Nanobody variants against a DUF6878 domain-containing protein

Target, a DUF6878 domain-containing protein: MTNPQIDYAAMAAQWRAERETTLKATRTELLAQLRALGINEVTAEYEGYGDSGNVEDVTVQPAEVKLSEALATEVGDFAWSLAYHHHPGFENNEGGYGTMTWDIAADSITLDHADRYVECSHSYDEGL

Starting nanobody, numbered sequentially along the chain: EVQLLESGGGLVQPGGSLRLSCAASGFRFRYSIMSWVRQAPGKGPEWVSGIDINSGRTYYADSVKGRFTISRDNSKNTLYLQMNSLRAEDTAVYYCAKHGDDPFGVDAISYRGQGTLVTVSS

Predicted starting complex, target first:
């Protein structure tokens, strides 16, 4: 597949800055909604592989609180956007995975991310 | 497997409009950076427009700014390009494209479809 020769450098910087702005705004809005529901922790698990990705689980503490479908989707999309911001394109090839943990009371987010890779085992042989 | 299928190309007069569509499958569309790339007869490929993950920010080549609008419908796994005020120099095969593991590098495009032909002629 032939790719176009395009200088993305200026656009990449603008895309990153705009994504940071959007992430900050989304974080503020979600935090307010999650606190209003009495949630003190959110966990979102994500995985990317084979040029695709998904957020598999969004769970909360206390566990009896139910997120609306819309809010759960927004939290999942936020987790993916955050992971993508730190690891652009991580879902491609061997992929990667991770967990976003958001302490709602403290407003503290941790992202535990792993990238997968392929290693080659080399050898050299002579004779019969 | 990533599949991208473009449609909506055709013959249109200068000043006219067309809307291109790209049906995507085999990956989580909403979580991928998507672009339109075009190739005019006898020329190399040219990036036209891009859209960030989710309902993210849009970007345009200078040659199409103000005339073309990229959009996505994540519920339908579909990418769009609205082309207005078409000119003869817009004549090209238009490709839907997915960005890959170096999405802002020189090899940013990992996949493209077979393309749809747009001909702008009197």
């Amino acid at each position: 597949m032939t790719n176009p020769q395009i200088d993305y450098a200026a656009m990449a910087a603008q895309w990153r800055a705009e994504r940071e702005t959007t992430l900050k705004a989304t974080r503020t809005e979600l935090l307010a909604q999650l606190r209003a529901l009495g949630i003190n922790e959110v966990t979102a698990e994500y995985e990317g592989y084979g040029d695709s990705g998904n957020v598999e689980d969004v769970t909360v503490q206390p566990a009896e609180v139910k997120l609306s479908e819309a809010l759960a989707t927004e939290v999942g999309d936020f987790a993916w956007s955050l992971a993508y911001h730190h690891h652009p394109g991580f879902e491609n090839n061997e992929g990667g995975y991770g967990t976003m943990t958001w302490d709602i009371a403290a407003d503290s987010i941790t992202l535990d991310h792993a990238d997968r890779y392929v290693e080659c085992s080399h050898s050299y042989d002579e004779g019969l | 497997e990533v599949q991208l299928l473009e449609s909506g190309g055709g013959l249109v007069q200068p000043g006219g409009s067309l809307r291109l569509s790209c049906a995507a499958s085999g990956f989580r569309f909403r979580y991928s950076i998507m672009s339109w790339v075009r190739q005019a007869p006898g020329k190399g490929p040219e990036w036209v427009s891009g859209i960030d993950i989710n309902s993210g920010r849009t970007y345009y080549a200078d040659s199409v700014k103000g005339r073309f609008t990229i959009s996505r419908d994540n519920s339908k796994n579909t990418l769009y390009l609205q082309m207005n005020s078409l000119r003869a120099e817009d004549t090209a095969v238009y490709y839907c494209a997915k960005h890959g593991d170096d999405p802002f590098g020189v090899d940013a495009i990992s996949y493209r479809g077979q393309g749809t032909l747009v001909t702008v002629s009197s």

All structures and changes in binding came from computation, not measurement.

The first variant, G100→M in CDR3, was predicted to be beneficial and became the incumbent. Glycine had made a backbone hydrogen bond to target N92; methionine kept it and added another to target Y84. The pose shifted, and binder D52 gained a hydrogen bond to target W15. Since methionine bonded through its backbone, it may have helped by shaping the loop.

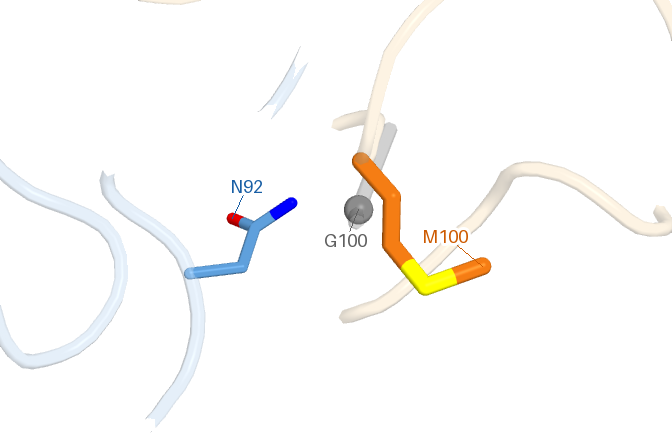
G100→M beside target N92, with the old side chain gray, the new one orange and the target blue. Here and below, any dashes link polar atoms that lie close in one sampled model; the text follows the consensus of the predictions, so the two can differ.

R30→L/Y31→F in CDR1 scored far below the incumbent. Leucine gave up arginine's salt bridge to target D77. Phenylalanine still lay against target N54, V55 and W80 but, lacking a hydroxyl, lost the hydrogen bond to D77. Removing both polar partners from that carboxylate was the likely cost.

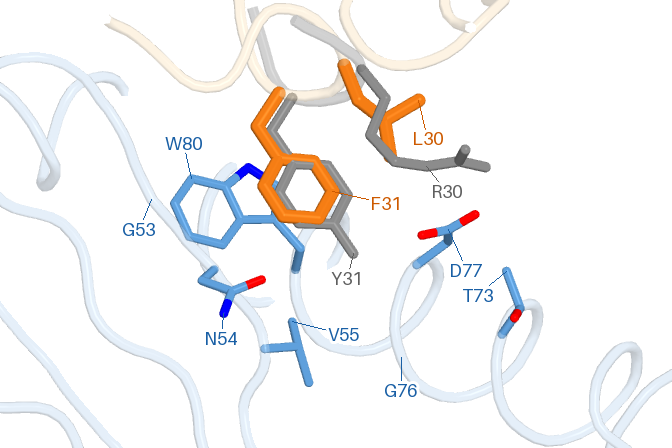
R30→L/Y31→F with target N54, V55, D77 and W80.

I53→V in CDR2 was predicted to be strongly deleterious. Isoleucine had rested against target S81. Valine is only one carbon smaller, yet the variant could not be placed reliably, leaving no contacts to explain so large an effect.

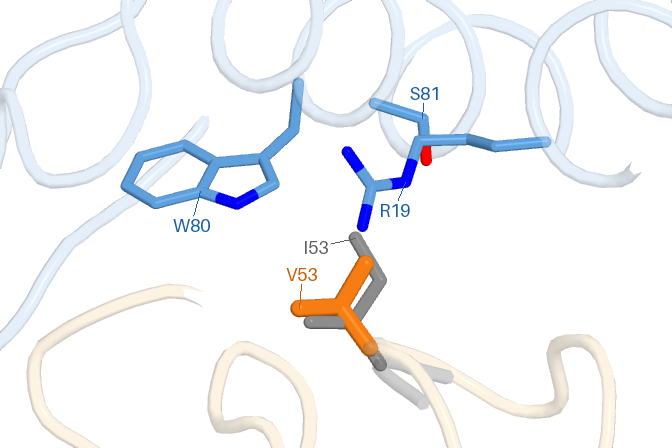
I53→V near target R19, W80 and S81.

The CDR3 pair M100→E/F104→W was computed to be highly unfavorable. Binder M100 had bonded through its backbone to target Y84 and N92, while binder F104 had fitted against Y8, M11, A12 and W15 on a target helix. No dependable pose emerged, so the new charge, the larger ring or both could have been responsible.

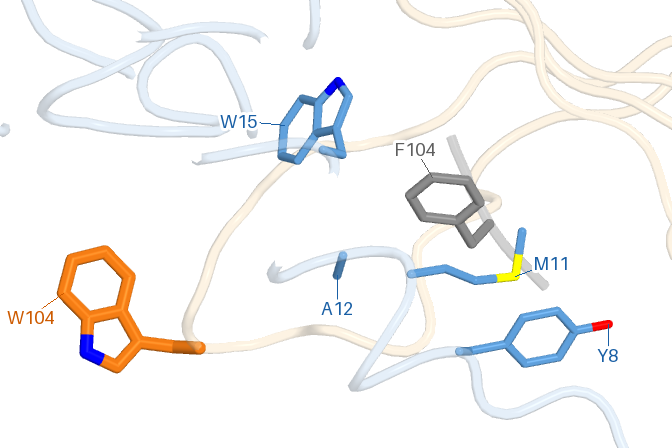
F104→W laid onto the earlier design's pose, with target Y8, M11, A12 and W15.

Y31→A was predicted to impair binding severely. Alanine touched target W80 and made a backbone hydrogen bond to it, but lost tyrosine's packing against target N54, V55 and D77 and its hydrogen bond to D77. This lone swap suggested that the position needed reach and a polar tip.

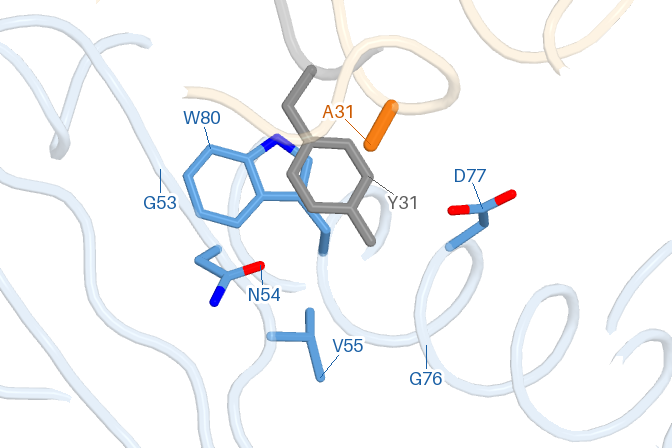
Y31→A with target N54, V55, D77 and W80.

R30→N was predicted to be neutral, and the incumbent stayed. The salt bridge to target D77 gave way to a glancing contact, so it appeared dispensable. That cast suspicion on Y31→F in the earlier CDR1 pair, although leucine at position 30 was never tested alone.

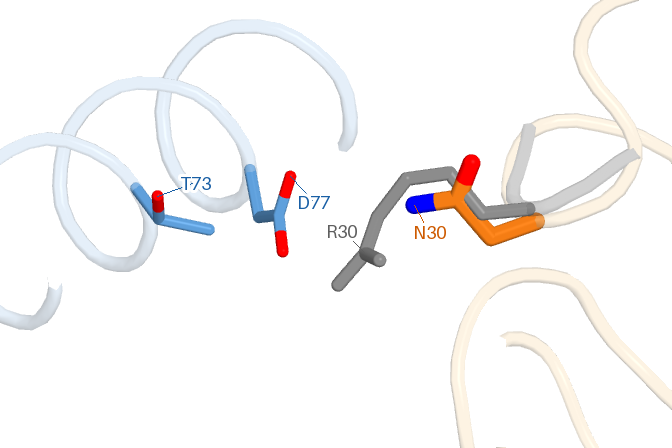
R30→N beside target T73 and D77.

D101→Y/A108→G in CDR3 scored above the incumbent, and both swaps were carried forward. Tyrosine kept the backbone hydrogen bond to target Y84 and packed against target G89, where aspartate had met neighboring P88. Binder position 108 had no lasting target contact before or after. The ring may have suited this target loop, or glycine may have relaxed CDR3.

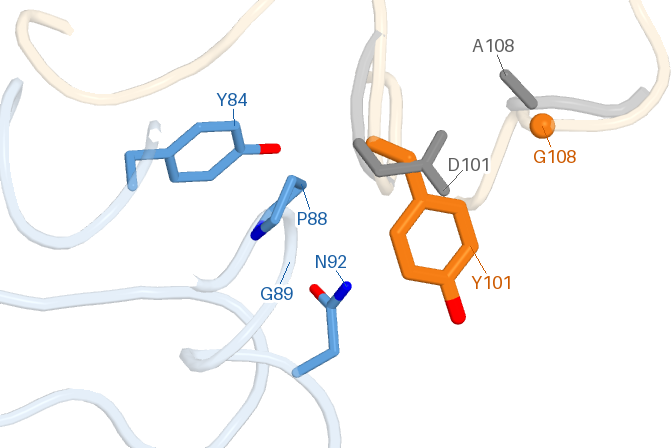
D101→Y/A108→G with target Y84, P88, G89 and N92.

D102→F, also in CDR3, was computed to be unfavorable. Both side chains leaned on target W15, so the ring found no new partner, while binder framework residue W47 lost contact with target Y8. The added bulk may have disturbed nearby packing.

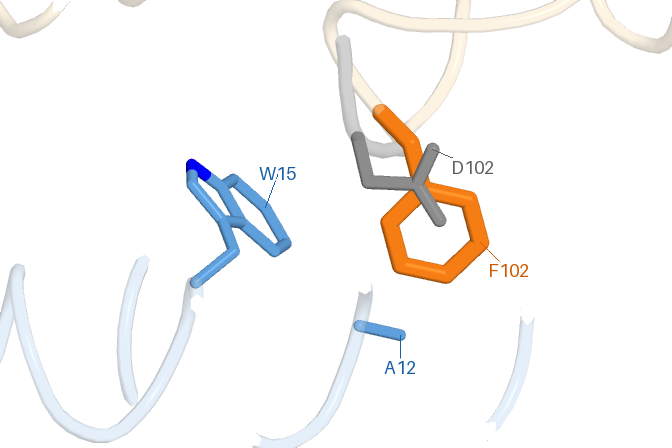
D102→F beside target A12 and W15.

R30→W/D52→G was predicted to be very damaging, and its pose was uncertain. The swaps removed binder R30's salt bridge to target D77, along with a CDR2 aspartate that had hydrogen-bonded to target W15 and paired with target R19. Because the first bridge had seemed dispensable, losing the aspartate was a plausible cause, though tryptophan's bulk could not be excluded.

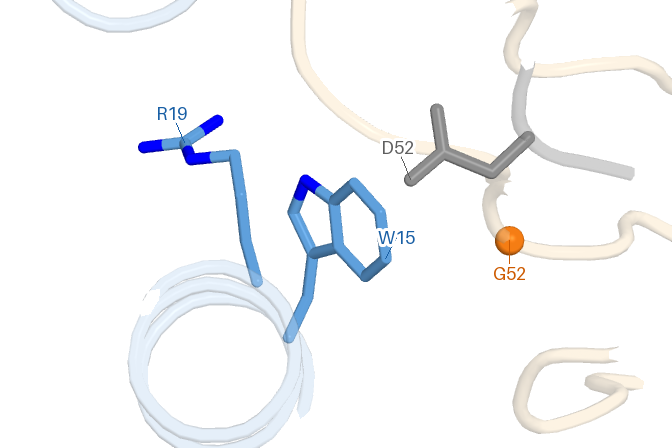
D52→G with target W15 and R19.

Y31→F/I53→R scored far below the incumbent. Phenylalanine again lost the hydrogen bond to target D77. Arginine traded isoleucine's contact with target S81 for Y84 and brought a positive charge close to target R19. The pose moved, and binder N54 let go of target D77 and S81. Charge repulsion and lost hydrogen bonds could both have contributed.

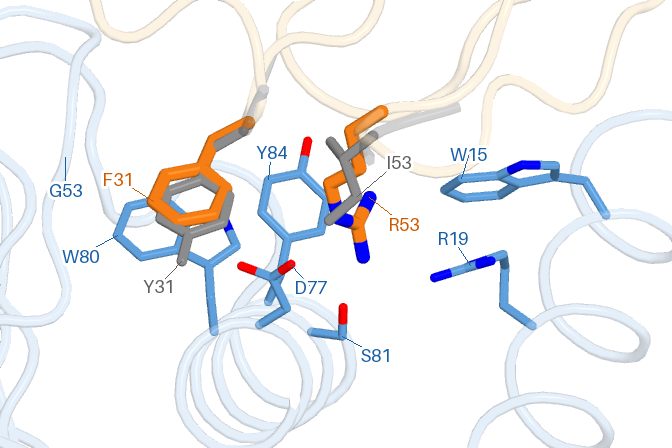
Y31→F/I53→R among target R19, D77, W80, S81 and Y84.

F27→W/Y101→D was predicted to be deleterious. In CDR1, tryptophan settled against target S52, which phenylalanine had only grazed. Aspartate kept the backbone bond to target Y84 but gave up the packing on target G89. This was consistent with a useful ring at binder position 101, without isolating its effect.

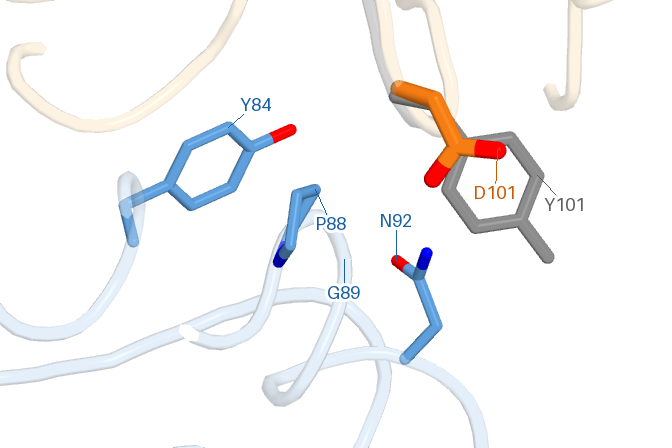
Y101→D with target Y84, P88, G89 and N92.

Y31→R/R57→N was predicted to improve binding, and the variant became the incumbent. Arginine at 31 replaced tyrosine's hydrogen bond to target D77 with a salt bridge, still packed against target W80, and added a hydrogen bond to target N54 and a backbone bond to W80. In CDR2, asparagine surrendered the salt bridge to target E18. Elsewhere, binder Y101 lost its backbone bond to target Y84. Arginine's long chain and charged tip plausibly suited a site both aromatic and acidic, but neither swap was tried alone.

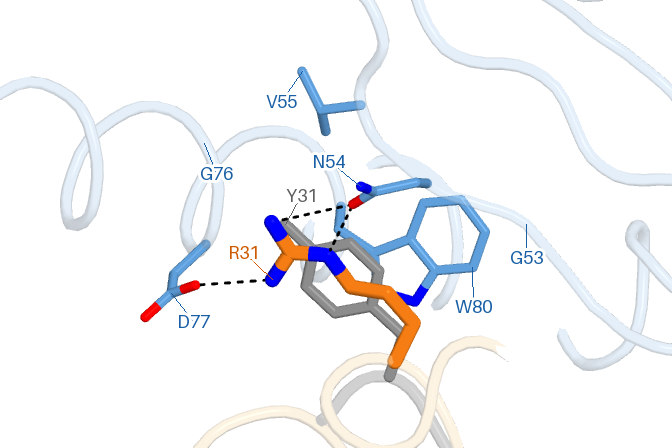
Y31→R with target G53, N54, D77 and W80.

Y59→M in CDR2 scored below the new incumbent. Methionine kept contact with target W15 and reached M11 and Q14 on the same helix, but could not replace tyrosine's hydrogen bond to target E18. Binder D102 also slipped off W15. Broader packing apparently did not repay these losses.

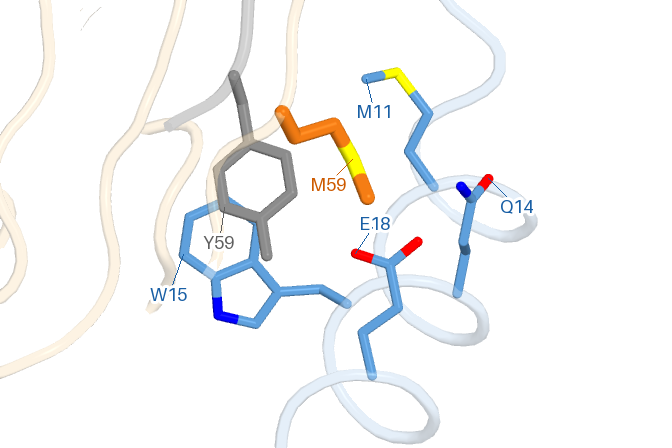
Y59→M along target M11, Q14, W15 and E18.

N54→R in the binder's CDR2 was computed to be strongly unfavorable. Asparagine had hydrogen-bonded to target S81 and the backbone of target D77. Arginine merely lay against D77, forming no salt bridge, and binder R31 lost its hold on target N54. A short, well-placed amide seemed to matter more here than an opposite charge.

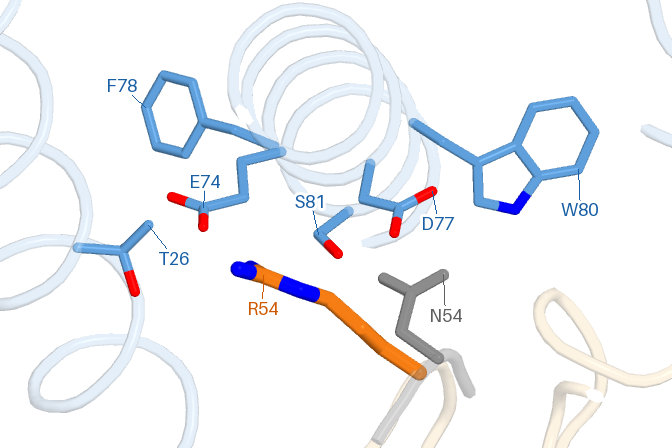
Binder N54→R near target D77, W80 and S81.

R31→W/I53→L was predicted to impair binding greatly. Tryptophan preserved much of the packing but offered target D77 a hydrogen bond in place of the salt bridge, and no longer hydrogen-bonded to target N54 or W80. Leucine stayed against target S81 and Y84 but left W80. Lost charge, altered branching or both may have been to blame.

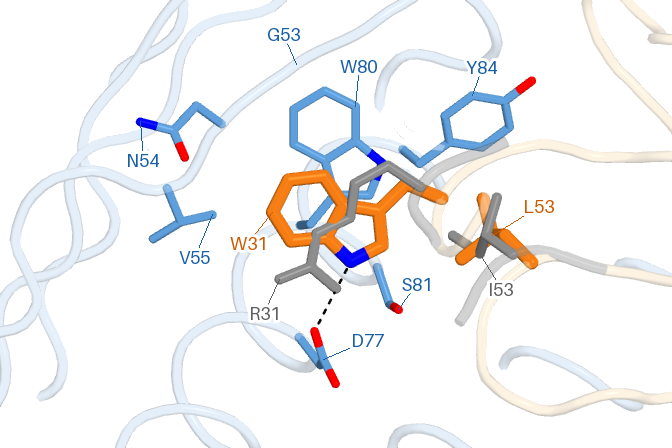
R31→W/I53→L with target N54, D77, W80, S81 and Y84.

The double reversion M100→G/Y101→D was predicted to be highly damaging. Glycine lost the backbone bond to target Y84, and the pose shifted. Aspartate left target G89 for N92 and sat near target D51, another negative charge. A looser loop and repulsion between the acids were both reasonable explanations.

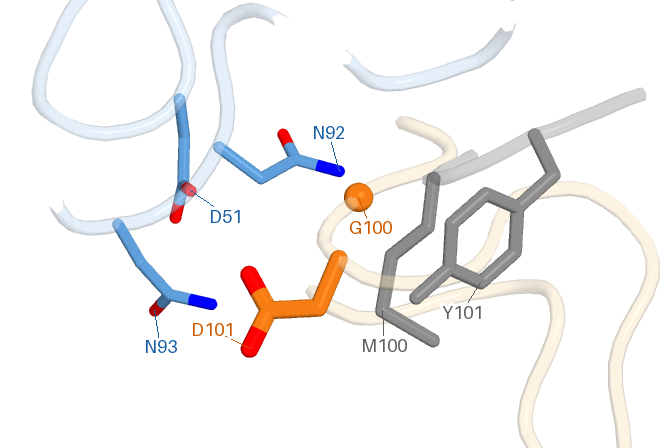
M100→G/Y101→D with target D51, N92 and N93, the old binder laid onto the new pose.

Y101→F/F104→P scored below the incumbent. Phenylalanine at 101 only brushed target Y84, G89 and N92, where tyrosine had packed against G89. Proline skimmed target Y8 and M11 and lost A12 and W15 altogether. Uncovering that hydrophobic helix face probably hurt, though the missing hydroxyl at 101 may have mattered too.

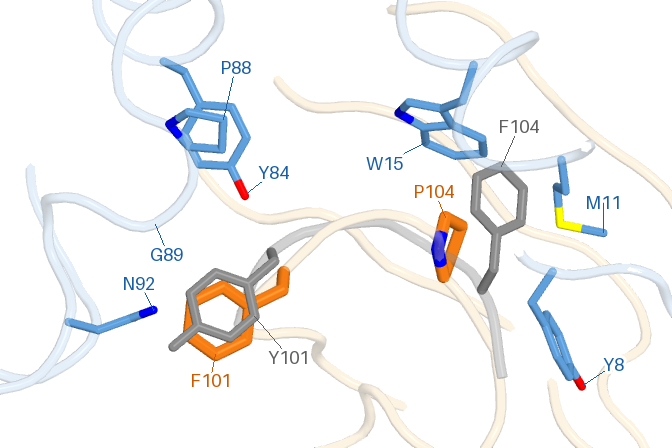
Y101→F/F104→P with target Y8, M11, W15, Y84 and G89.

The last incumbent, Y31→R/R57→N/G100→M/D101→Y/A108→G, was the best design overall. It scored far above the starting nanobody, and its interface was modelled with confidence.

Final sequence: EVQLLESGGGLVQPGGSLRLSCAASGFRFRRSIMSWVRQAPGKGPEWVSGIDINSGNTYYADSVKGRFTISRDNSKNTLYLQMNSLRAEDTAVYYCAKHMYDPFGVDGISYRGQGTLVTVSS

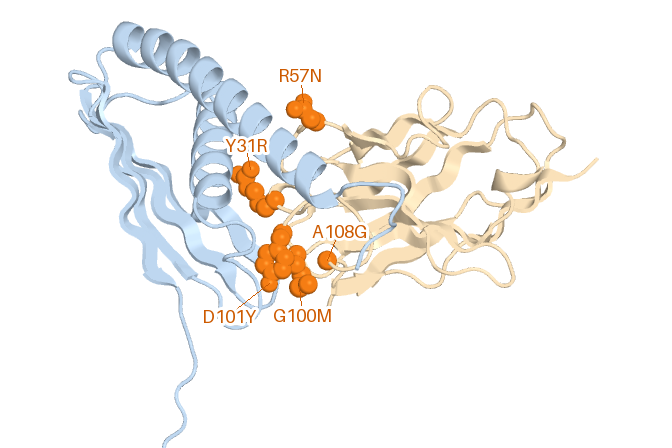
The whole final complex, target pale blue and binder pale orange, with side chains that differ from the start as orange spheres.

Around target D77, W80 and S81, the predictions favored a long, polar-tipped side chain at binder position 31, with arginine in the best design, alongside isoleucine at 53 and asparagine at 54. Binder position 30 accepted either arginine or asparagine. Along the target helix from Y8 to R19, they favored binder D52 facing target W15 and R19, binder Y59 bonding to target E18, and binder F104 covering the hydrophobic face. In CDR3 they also preferred methionine to glycine at 100 and tyrosine at 101. The evidence for positions 52, 101 and 104 came only from paired swaps.

The predictions argued against shrinking binder positions 31 or 53, or placing arginine at 54, methionine at 59 or phenylalanine at 102. Less directly, they also disfavored leaving target D77 without a polar partner at binder position 31, and bringing positive charge near target R19 or negative charge near target D51.